# Mutational analysis of a nanobody designed against a GNAT family acetyltransferase

The target, from Pseudarcicella hirudinis: MSLSPQIIKVDSNENHLLSQLCNRIYRQHFPYLWDEGGLEWYTQKVYAPEVLKLEIEHPNTDFFFMKMGNEPVGYIKLNYTFGKDPEGMEVERIYFLEEFAGQGLGKKMILFAFDSARSLGKSCIYLKVMDSSANSIAFYQKTGFEIISNFRLDDEFRLMKSELRGMHLMKKTL

The starting nanobody: QVQLQESGGGLVQAGGSLRLSCAASGSISSFPIMGWYRQAPGKQREFVAISLGKRLVYAGSVKGRFTISRDNAKNTVYLQMNSLEPEDTAVYYCNVKQGIDQYWGQGTQVTVSA

The predicted pose of the binder on its target:
């Protein structure tokens, strides 16, 4: 019997479990972005358990695990408002453990985000992606996102390789 | 896979209250989106209330009068309906969904008399 993937809301008492997952996923996919010390700086800044607890509890934000049985294998971070567009929602993060790649979990999770946005009466979804992440950009384009602007990460990210600080803002109309 | 059963409907005078319950045969913690819908005779099924994560959204006609809630330990979704009006008369359905998978209850009749 194969396990069906389930999308489960992250509870605030699961901040350590979320931190562990986020750190593991980030270290699998993104160490190449950073000069020495940058990976530790970033993961402490955004994935420390106490930082995540505050974000899990934030009224504008929800995290959801993708679980296979009882094991979290990926997650999504949704923000229910986005900048200049009060009718928009943001997928801020959507990531999976590398060992679960190629199983359609990313598509299942992004479809959950679309259904969530539609259920909340949102007219569009936004995301930001490193412009160097060709595979992710292609995936988002196949699911209906379009690049609508570009920007660079600011001087706070000085330990990220300077040629890798470029970003796309992408939008999908629902 | 999940079966839903609504209860708590009935006949009530205008201004009254009812609490609808939706019992699930399985765990509702795996369904991040839950809602209540209603269908009056001769009309299309319409949205009443939705719960997604921390977000609660209500139809304009019921905002301030109705409250959706859930109890994951009891696998139950609730709709508290206060200050009922004859226009609230309908069959009320609960719904849970995760992505494209969704499940509906059989419905419970609410009738509000003048």
């Amino acid at each position: 019997m194969s396990l069906s993937p389930q999308i489960i809301k992250v509870d605030s008492n699961e901040n350590h479990l979320l931190s562990q997952l986020c750190n593991r996923i980030y270290r699998q996919h993104f160490p190449y972005l950073w000069d020495e010390g940058g990976l530790e700086w970033y993961t402490q800044k955004v994935y420390a358990p106490e930082v995540l607890k505050l974000e899990i509890e934030h009224p504008n934000t929800d995290f959801f695990f993708m679980k296979m049985g009882n094991e979290p294998v990926g997650y999504i971070k949704l923000n229910y408002t986005f900048g200049k567009d009060p009718e928009g929602m943001e997928v801020e993060r959507i990531y999976f453990l590398e060992e679960f790649a190629g199983q359609g979990l990313g598509k299942k999770m992004i479809l959950f985000a679309f259904d969530s946005a539609r259920s909340l009466g949102k007219s569009c979804i936004y995301l930001k992606v490193m412009d160097s992440s060709a595979n992710s950009i292609a995936f988002y384009q196949k699911t209906g996102f379009e690049i609508i602007s570009n920007f660079r990460l600011d001087d706070e990210f000085r330990l990220m390789k300077s040629e890798l600080r470029g970003m796309h803002l992408m939008k999908k109309t629902l | 896979q999940v079966q839903l059963q609504e209860s708590g409907g009935g006949l009530v005078q205008a201004g009254g209250s009812l609490r609808l319950s939706c019992a699930a045969s399985g765990s509702i913690s795996s369904f991040p989106i839950m809602g209540w819908y209603r269908q009056a005779p001769g009309k299309q099924r319409e949205f009443v209330a939705i719960s997604l994560g921390k977000r609660l959204v209500y139809a304009g006609s019921v905002k301030g009068r109705f409250t959706i809630s859930r109890d994951n330990a009891k696998n139950t979704v609730y709709l508290q309906m206060n200050s009922l009006e004859p226009e609230d008369t309908a069959v009320y359905y609960c719904n849970v969904k995760q992505g494209i998978d969704q499940y509906w209850g059989q419905g419970t009749q609410v009738t509000v008399s003048a």

The site on the target combined a helical face running from Lys108 to Leu120 with strand residues Gln6 to Lys9, Thr61, Asp62 and Phe64. Beside these lay the helix residues Ile56 and Glu57 and the loop residues His58, Pro59 and Tyr80. Both chains were numbered sequentially, without an antibody numbering scheme, and all mutations were in the nanobody. Every structure and outcome came from computation, and none was measured in the laboratory. Each mutant was made from, and compared with, the best design so far, called the working design.

(1) R55Q, in CDR2, came out ahead in the prediction. The starting nanobody could not be placed reliably on the target, so Arg55 had no contacts to compare. Gln55 hydrogen-bonded to the backbone of the target's Pro59 and lay against its Tyr80 and Leu120. A neutral amide probably suited this partly hydrophobic spot better than a long, charged side chain. The mutant became the working design.

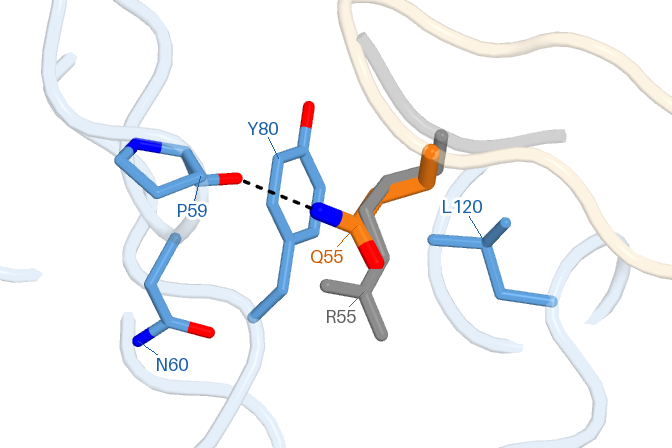
R55Q is shown with target residues Pro59, Asn60, Tyr80 and Leu120, with the old side chain in gray, the new one in orange and the target's residues in blue. In every panel, a dashed line is a polar contact in that particular model; the description keeps to bonds found in a majority of the models.

(2) S30D in CDR1, combined with L52F in CDR2, ranked far worse. Ser30 had grazed the target strand from Gln6 to Ile8, while Leu52 had rested against the target's Tyr80, Ser116 and Leu120. The mutant had no dependable binding mode, leaving the effects of the added charge and the larger ring unresolved. Neither mutation was kept.

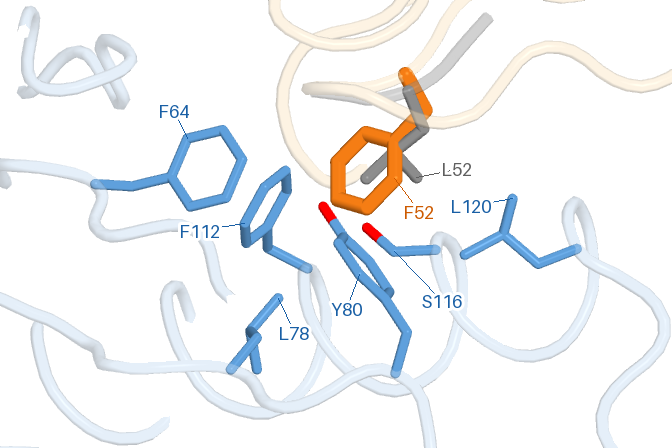
L52F is shown with target residues Phe64, Leu78, Tyr80, Phe112, Ser116 and Leu120.

(3) The CDR2 pair L52S and V57E was strongly disfavored by the calculation. Leu52 and Val57 had both leaned on the target's Leu120, and with a small polar residue and an acid in their places the nanobody no longer docked convincingly. Loss of hydrophobic cover over Leu120 was a plausible cause, although neither mutation could be blamed individually. The pair was discarded.

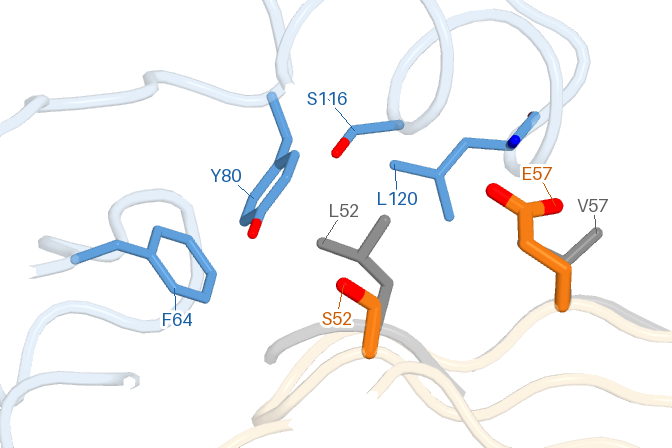
L52S and V57E, laid onto the earlier design's pose, are shown with target residues Phe64, Tyr80, Ser116 and Leu120.

(4) I100V, in CDR3, left the ranking essentially unchanged. Ile100 had made no consistent contact with the target, and the shorter valine only brushed the target's Leu111. The position appeared to be peripheral, so that a methyl group mattered little. The working design retained isoleucine.

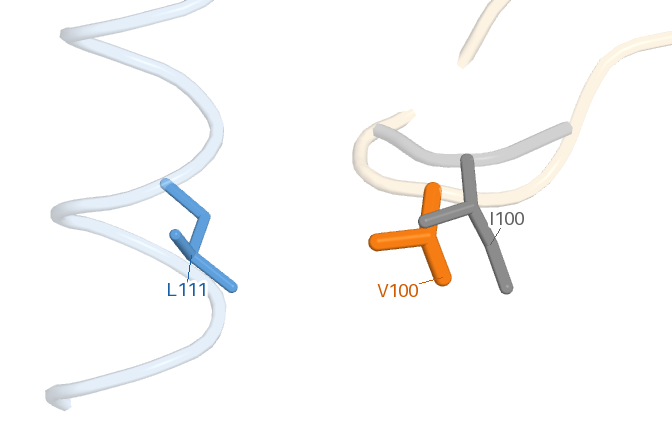
I100V is shown with target residue Leu111.

(5) L52F on its own underperformed in silico. Leucine had fitted against the target's Tyr80, Ser116 and Leu120, whereas the phenylalanine mutant could not be positioned with confidence. The ring was therefore unfavorable even without S30D, perhaps because it was too large or rigid for the space. Leu52 stayed.

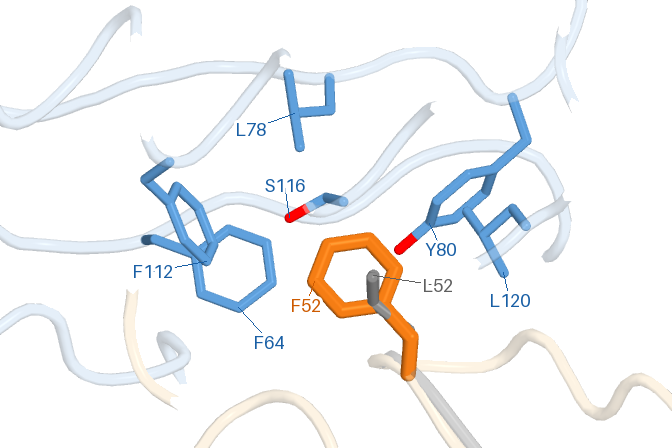
L52F is shown with target residues Phe64, Tyr80, Phe112, Ser116 and Leu120.

(6) The predicted effect of K97R, in CDR3, was positive. Lys97 had formed a salt bridge with Asp115 on the target helix. Arginine preserved that bridge, lay closely against the aspartate and added a hydrogen bond to the target's Ser119, one turn further along. Its broad guanidinium group, with several hydrogen-bond donors, was presumably able to serve both residues at once. K97R joined R55Q in the working design.

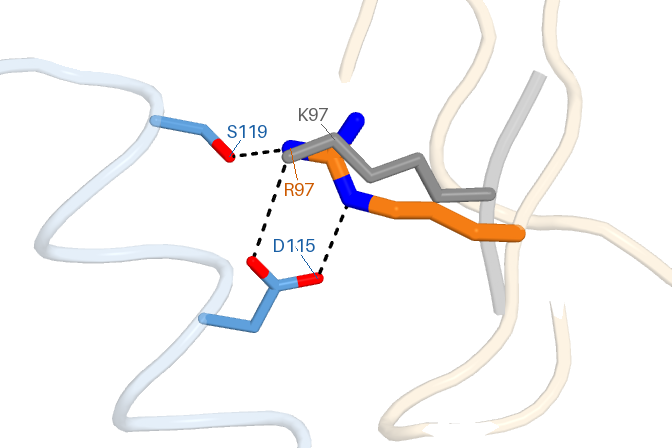
K97R is shown with target residues Asp115 and Ser119.

(7) L52M with R97S came out behind in the prediction. Methionine kept leucine's contacts with the target's Tyr80 and Ser116 and also reached Phe64, Phe112 and Leu120. Ser97, however, had no lasting contact where arginine had engaged the target's Asp115 and Ser119. Elsewhere, the nanobody's Pro32 parted from the target's Ile7, and its Asp101 lost a salt bridge to Lys108. The missing polar interactions may have outweighed the wider packing, but methionine was not assessed separately. Both mutations were dropped.

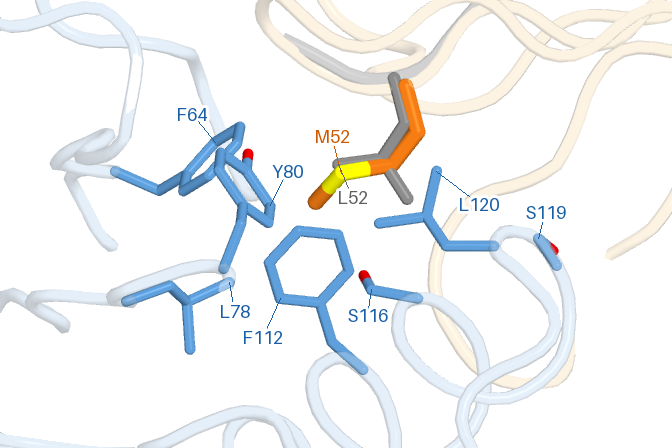
L52M is shown with target residues Phe64, Tyr80, Phe112, Ser116 and Leu120.

(8) G99S and I100V, adjacent in CDR3, together outperformed the working design in silico. Gly99 had made only glancing contact with the target's Phe112 and Asp115, whereas serine hydrogen-bonded to the backbone of Lys108 and sat against Phe112. Val100 again just reached the target's Leu111, where isoleucine had made no regular contact. Because I100V alone had been neutral in an earlier background, serine was the likelier source of the gain, though it was not isolated. Both were carried forward.

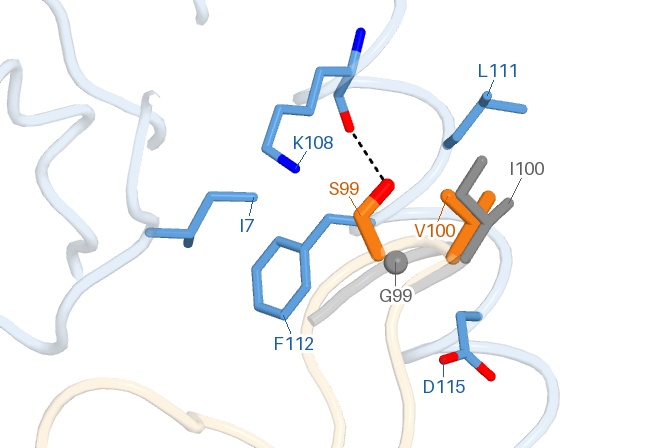
G99S and I100V are shown with target residues Ile7, Lys108, Leu111, Phe112 and Asp115.

(9) Q98N, in CDR3, ranked worse. Gln98 had lain along the target's Gln6 and hydrogen-bonded to the backbone of Ile7. Asparagine, with the same amide on a chain one methylene shorter, lost both interactions and merely skimmed the target's Asp115. A new contact between the nanobody's Ser30 and the target's Gln6 did not compensate. Reach seemed to be the requirement, and glutamine was retained.

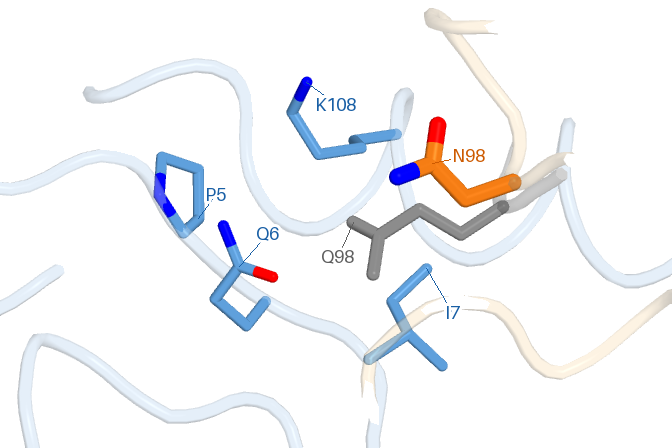
Q98N is shown with target residues Pro5, Gln6, Ile7 and Lys108.

(10) P32L, in CDR1, had a large negative predicted effect. Leucine maintained proline's packing against the target's Phe64 and Phe112 and added Ile7, but other nanobody residues lost their hold. Ile33 left the target's Phe112, Gln98 no longer rested on Gln6, and Ser99 lost its hydrogen bond to Lys108. The compact, rigid proline may have shaped CDR1 so that its neighbors could seat themselves. It remained in the working design.

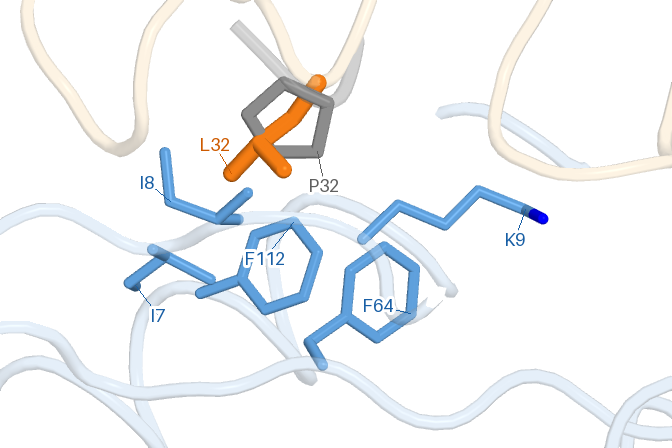
P32L is shown with target residues Ile7, Ile8, Lys9, Phe64 and Phe112.

(11) L52D fell far behind in the prediction. Leucine's contacts with the target's Tyr80 and Ser116 gave way to a complex with no reliable arrangement. A carboxylate would be costly to strip of water in this largely hydrophobic recess, and the target's nearby Asp62 might also have repelled it. The mutation was rejected.

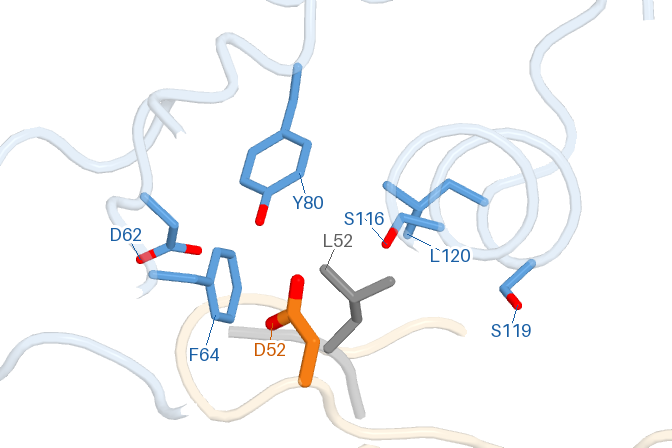
L52D, laid onto the earlier design's pose, is shown with target residues Asp62, Phe64, Tyr80, Ser116 and Leu120.

(12) I33V in CDR1 and R97N in CDR3 were jointly disfavored by the calculation, and by a wide margin. Ile33 had pressed against the target's Phe112 and Asp115, while valine scarcely reached Phe112. Asn97, short and uncharged, held no stable contact in place of arginine's bonds to the target's Asp115 and Ser119. Both mutations thus withdrew side chains from the same helix, and their shares of the loss could not be separated. Neither was adopted.

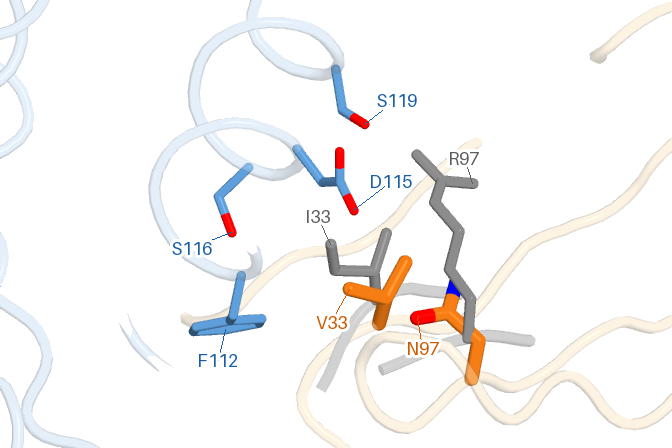
I33V and R97N are shown with target residues Phe112, Asp115, Ser116 and Ser119.

(13) S99I underperformed the working design in silico. Isoleucine made nonpolar contact with the target's Ile7 and Lys108, but gave up serine's hydrogen bond to the Lys108 backbone and its contact with Phe112. Taken with the earlier result for glycine, this suggested that a small side chain bearing a hydroxyl suited the position better than hydrophobic bulk. Ser99 was kept.

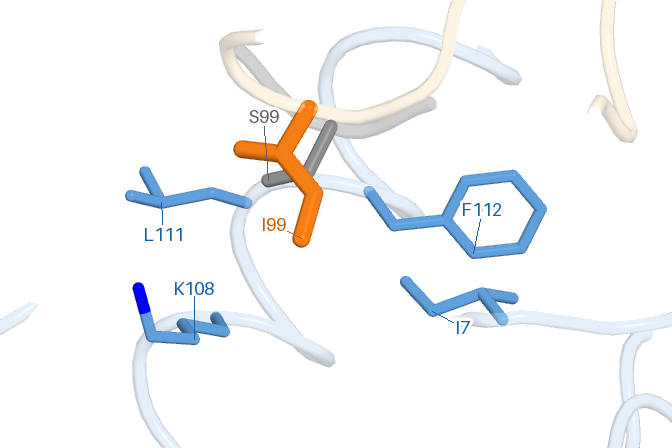
S99I is shown with target residues Ile7, Lys108, Leu111 and Phe112.

(14) The reversion R97K ranked worse. Lysine still formed the salt bridge with the target's Asp115, but lacked arginine's close packing there and its hydrogen bond to Ser119. This mirrored mutant 6 in a later background and supported the inference that positive charge was only part of arginine's contribution. Arg97 stayed in place.

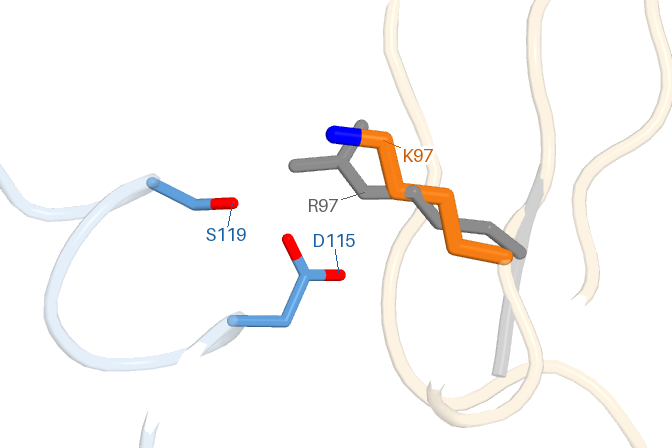
R97K is shown with target residues Asp115 and Ser119.

(15) I50L, in CDR2, came out about level in the prediction. Both isomers lay against the target's Ser119, so the position of the branch seemed unimportant. The nanobody's Ile33 lost contact with the target's Asp115, and its Ser99 lost the hydrogen bond to Lys108. The contacts did not explain why these losses carried no evident cost, which cautioned against giving any one of them much weight. The working design was unchanged.

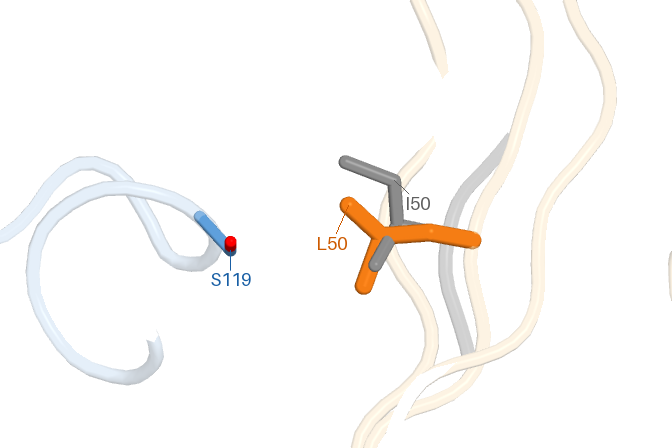
I50L is shown with target residue Ser119.

(16) The calculation heavily disfavored G53W, in CDR2. Gly53 had sat in light contact with the target's Lys9, Asp62, Phe64 and Tyr80, and the tryptophan mutant found no well-defined placement. There was probably no room for an indole where the loop passed so near the target, and the turn may also have needed glycine's backbone flexibility. Glycine was retained.

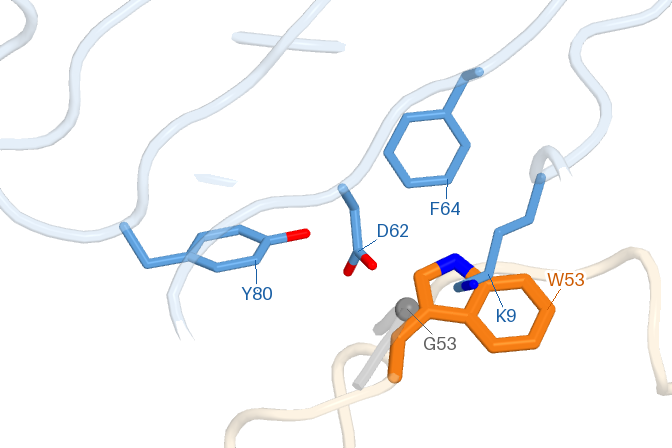
G53W is shown with target residues Lys9, Asp62, Phe64 and Tyr80.

(17) L52F, now made in the later working design, ranked far worse. This time a complex could be modelled, in which the ring added the target's Phe64, Leu78, Phe112 and Leu120 to leucine's partners Tyr80 and Ser116. However, the nanobody's Lys54 shifted its packing from the target's Asp62 to Glu57, Ile33 left Asp115, and Ser99 lost its bond to Lys108. The last two losses had been tolerated with I50L, so displacement of CDR2 by the ring was perhaps the more important change. Leucine was again kept.

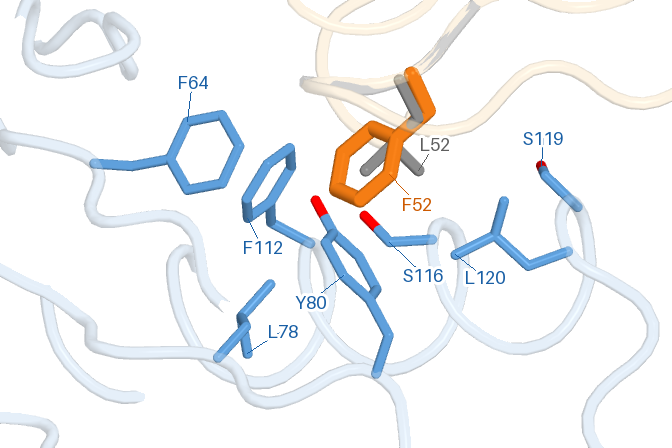
L52F is shown with target residues Phe64, Leu78, Tyr80, Phe112, Ser116 and Leu120.

(18) For K54R, in CDR2, the predicted effect was negative. Lys54 had hydrogen-bonded to the backbones of the target's Ile56, His58 and Thr61, lain against Pro59 and Asp62, and formed a salt bridge with Asp62. Of these, arginine kept only the Ile56 bond, although the nanobody's main-chain hydrogen bond to Asp62 also survived. It moved against the target's Glu57 and approached the like charge of Lys9. Lysine's compact ammonium group apparently fitted a cluster of backbone oxygens that the flat guanidinium could not. The mutation was not adopted.

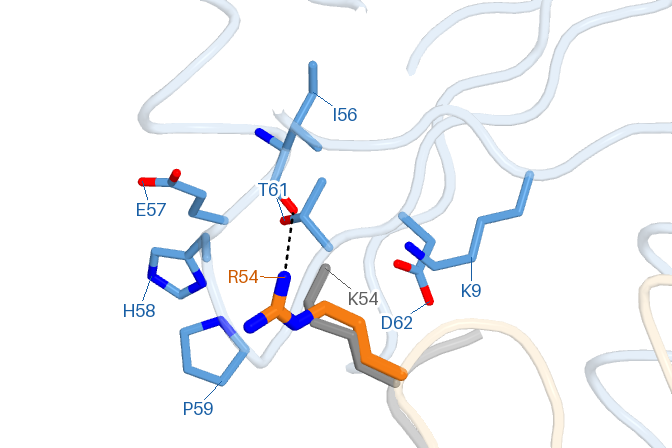
K54R is shown with target residues Lys9, Ile56, Glu57, His58, Pro59, Thr61 and Asp62.

The best design overall was mutant 8, which carried R55Q, K97R, G99S and I100V. It ranked far better than the starting nanobody, and its interface was predicted with moderate confidence.

Its sequence was: QVQLQESGGGLVQAGGSLRLSCAASGSISSFPIMGWYRQAPGKQREFVAISLGKQLVYAGSVKGRFTISRDNAKNTVYLQMNSLEPEDTAVYYCNVRQSVDQYWGQGTQVTVSA

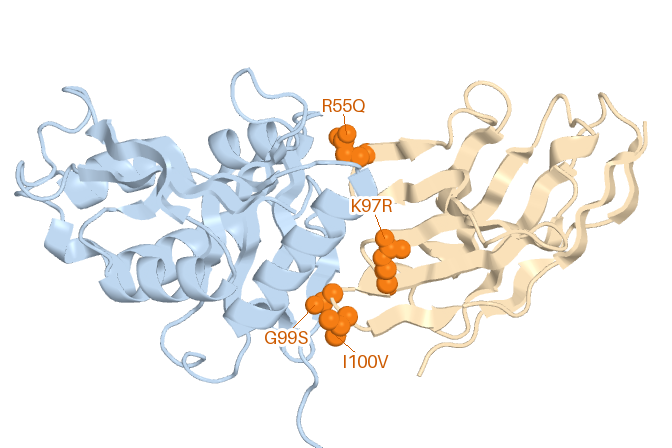
The final complex is shown with the target in pale blue, the nanobody in pale orange and the side chains that differ from the start as orange spheres.

The predictions favored a binder with closely fitted hydrophobic side chains over the target's Phe64, Tyr80, Phe112 and Leu120. In the nanobody, Pro32 and Ile33 covered the phenylalanines, Leu52 met Tyr80, and Val57 covered Leu120, with Gly53 apparently allowing CDR2 to approach closely. Either isoleucine or leucine served at position 50, and either isoleucine or valine at the peripheral position 100.

Around this core, the preferred polar residues were matched in length and shape as well as charge. Arginine at 97 spanned the target's Asp115 and Ser119, while lysine at 54 engaged Asp62 and the neighboring backbone. Gln55, Gln98 and Ser99 bonded to the target backbone at Pro59, Ile7 and Lys108, respectively, and Asp101 paired with the charge of Lys108.

The calculations argued against greater bulk at nanobody positions 32, 52, 53 and 99, an acid at 52, shorter side chains at 97 and 98, and treating lysine and arginine as interchangeable. Wider contact by one residue was not favored when it came at the expense of the interactions around it.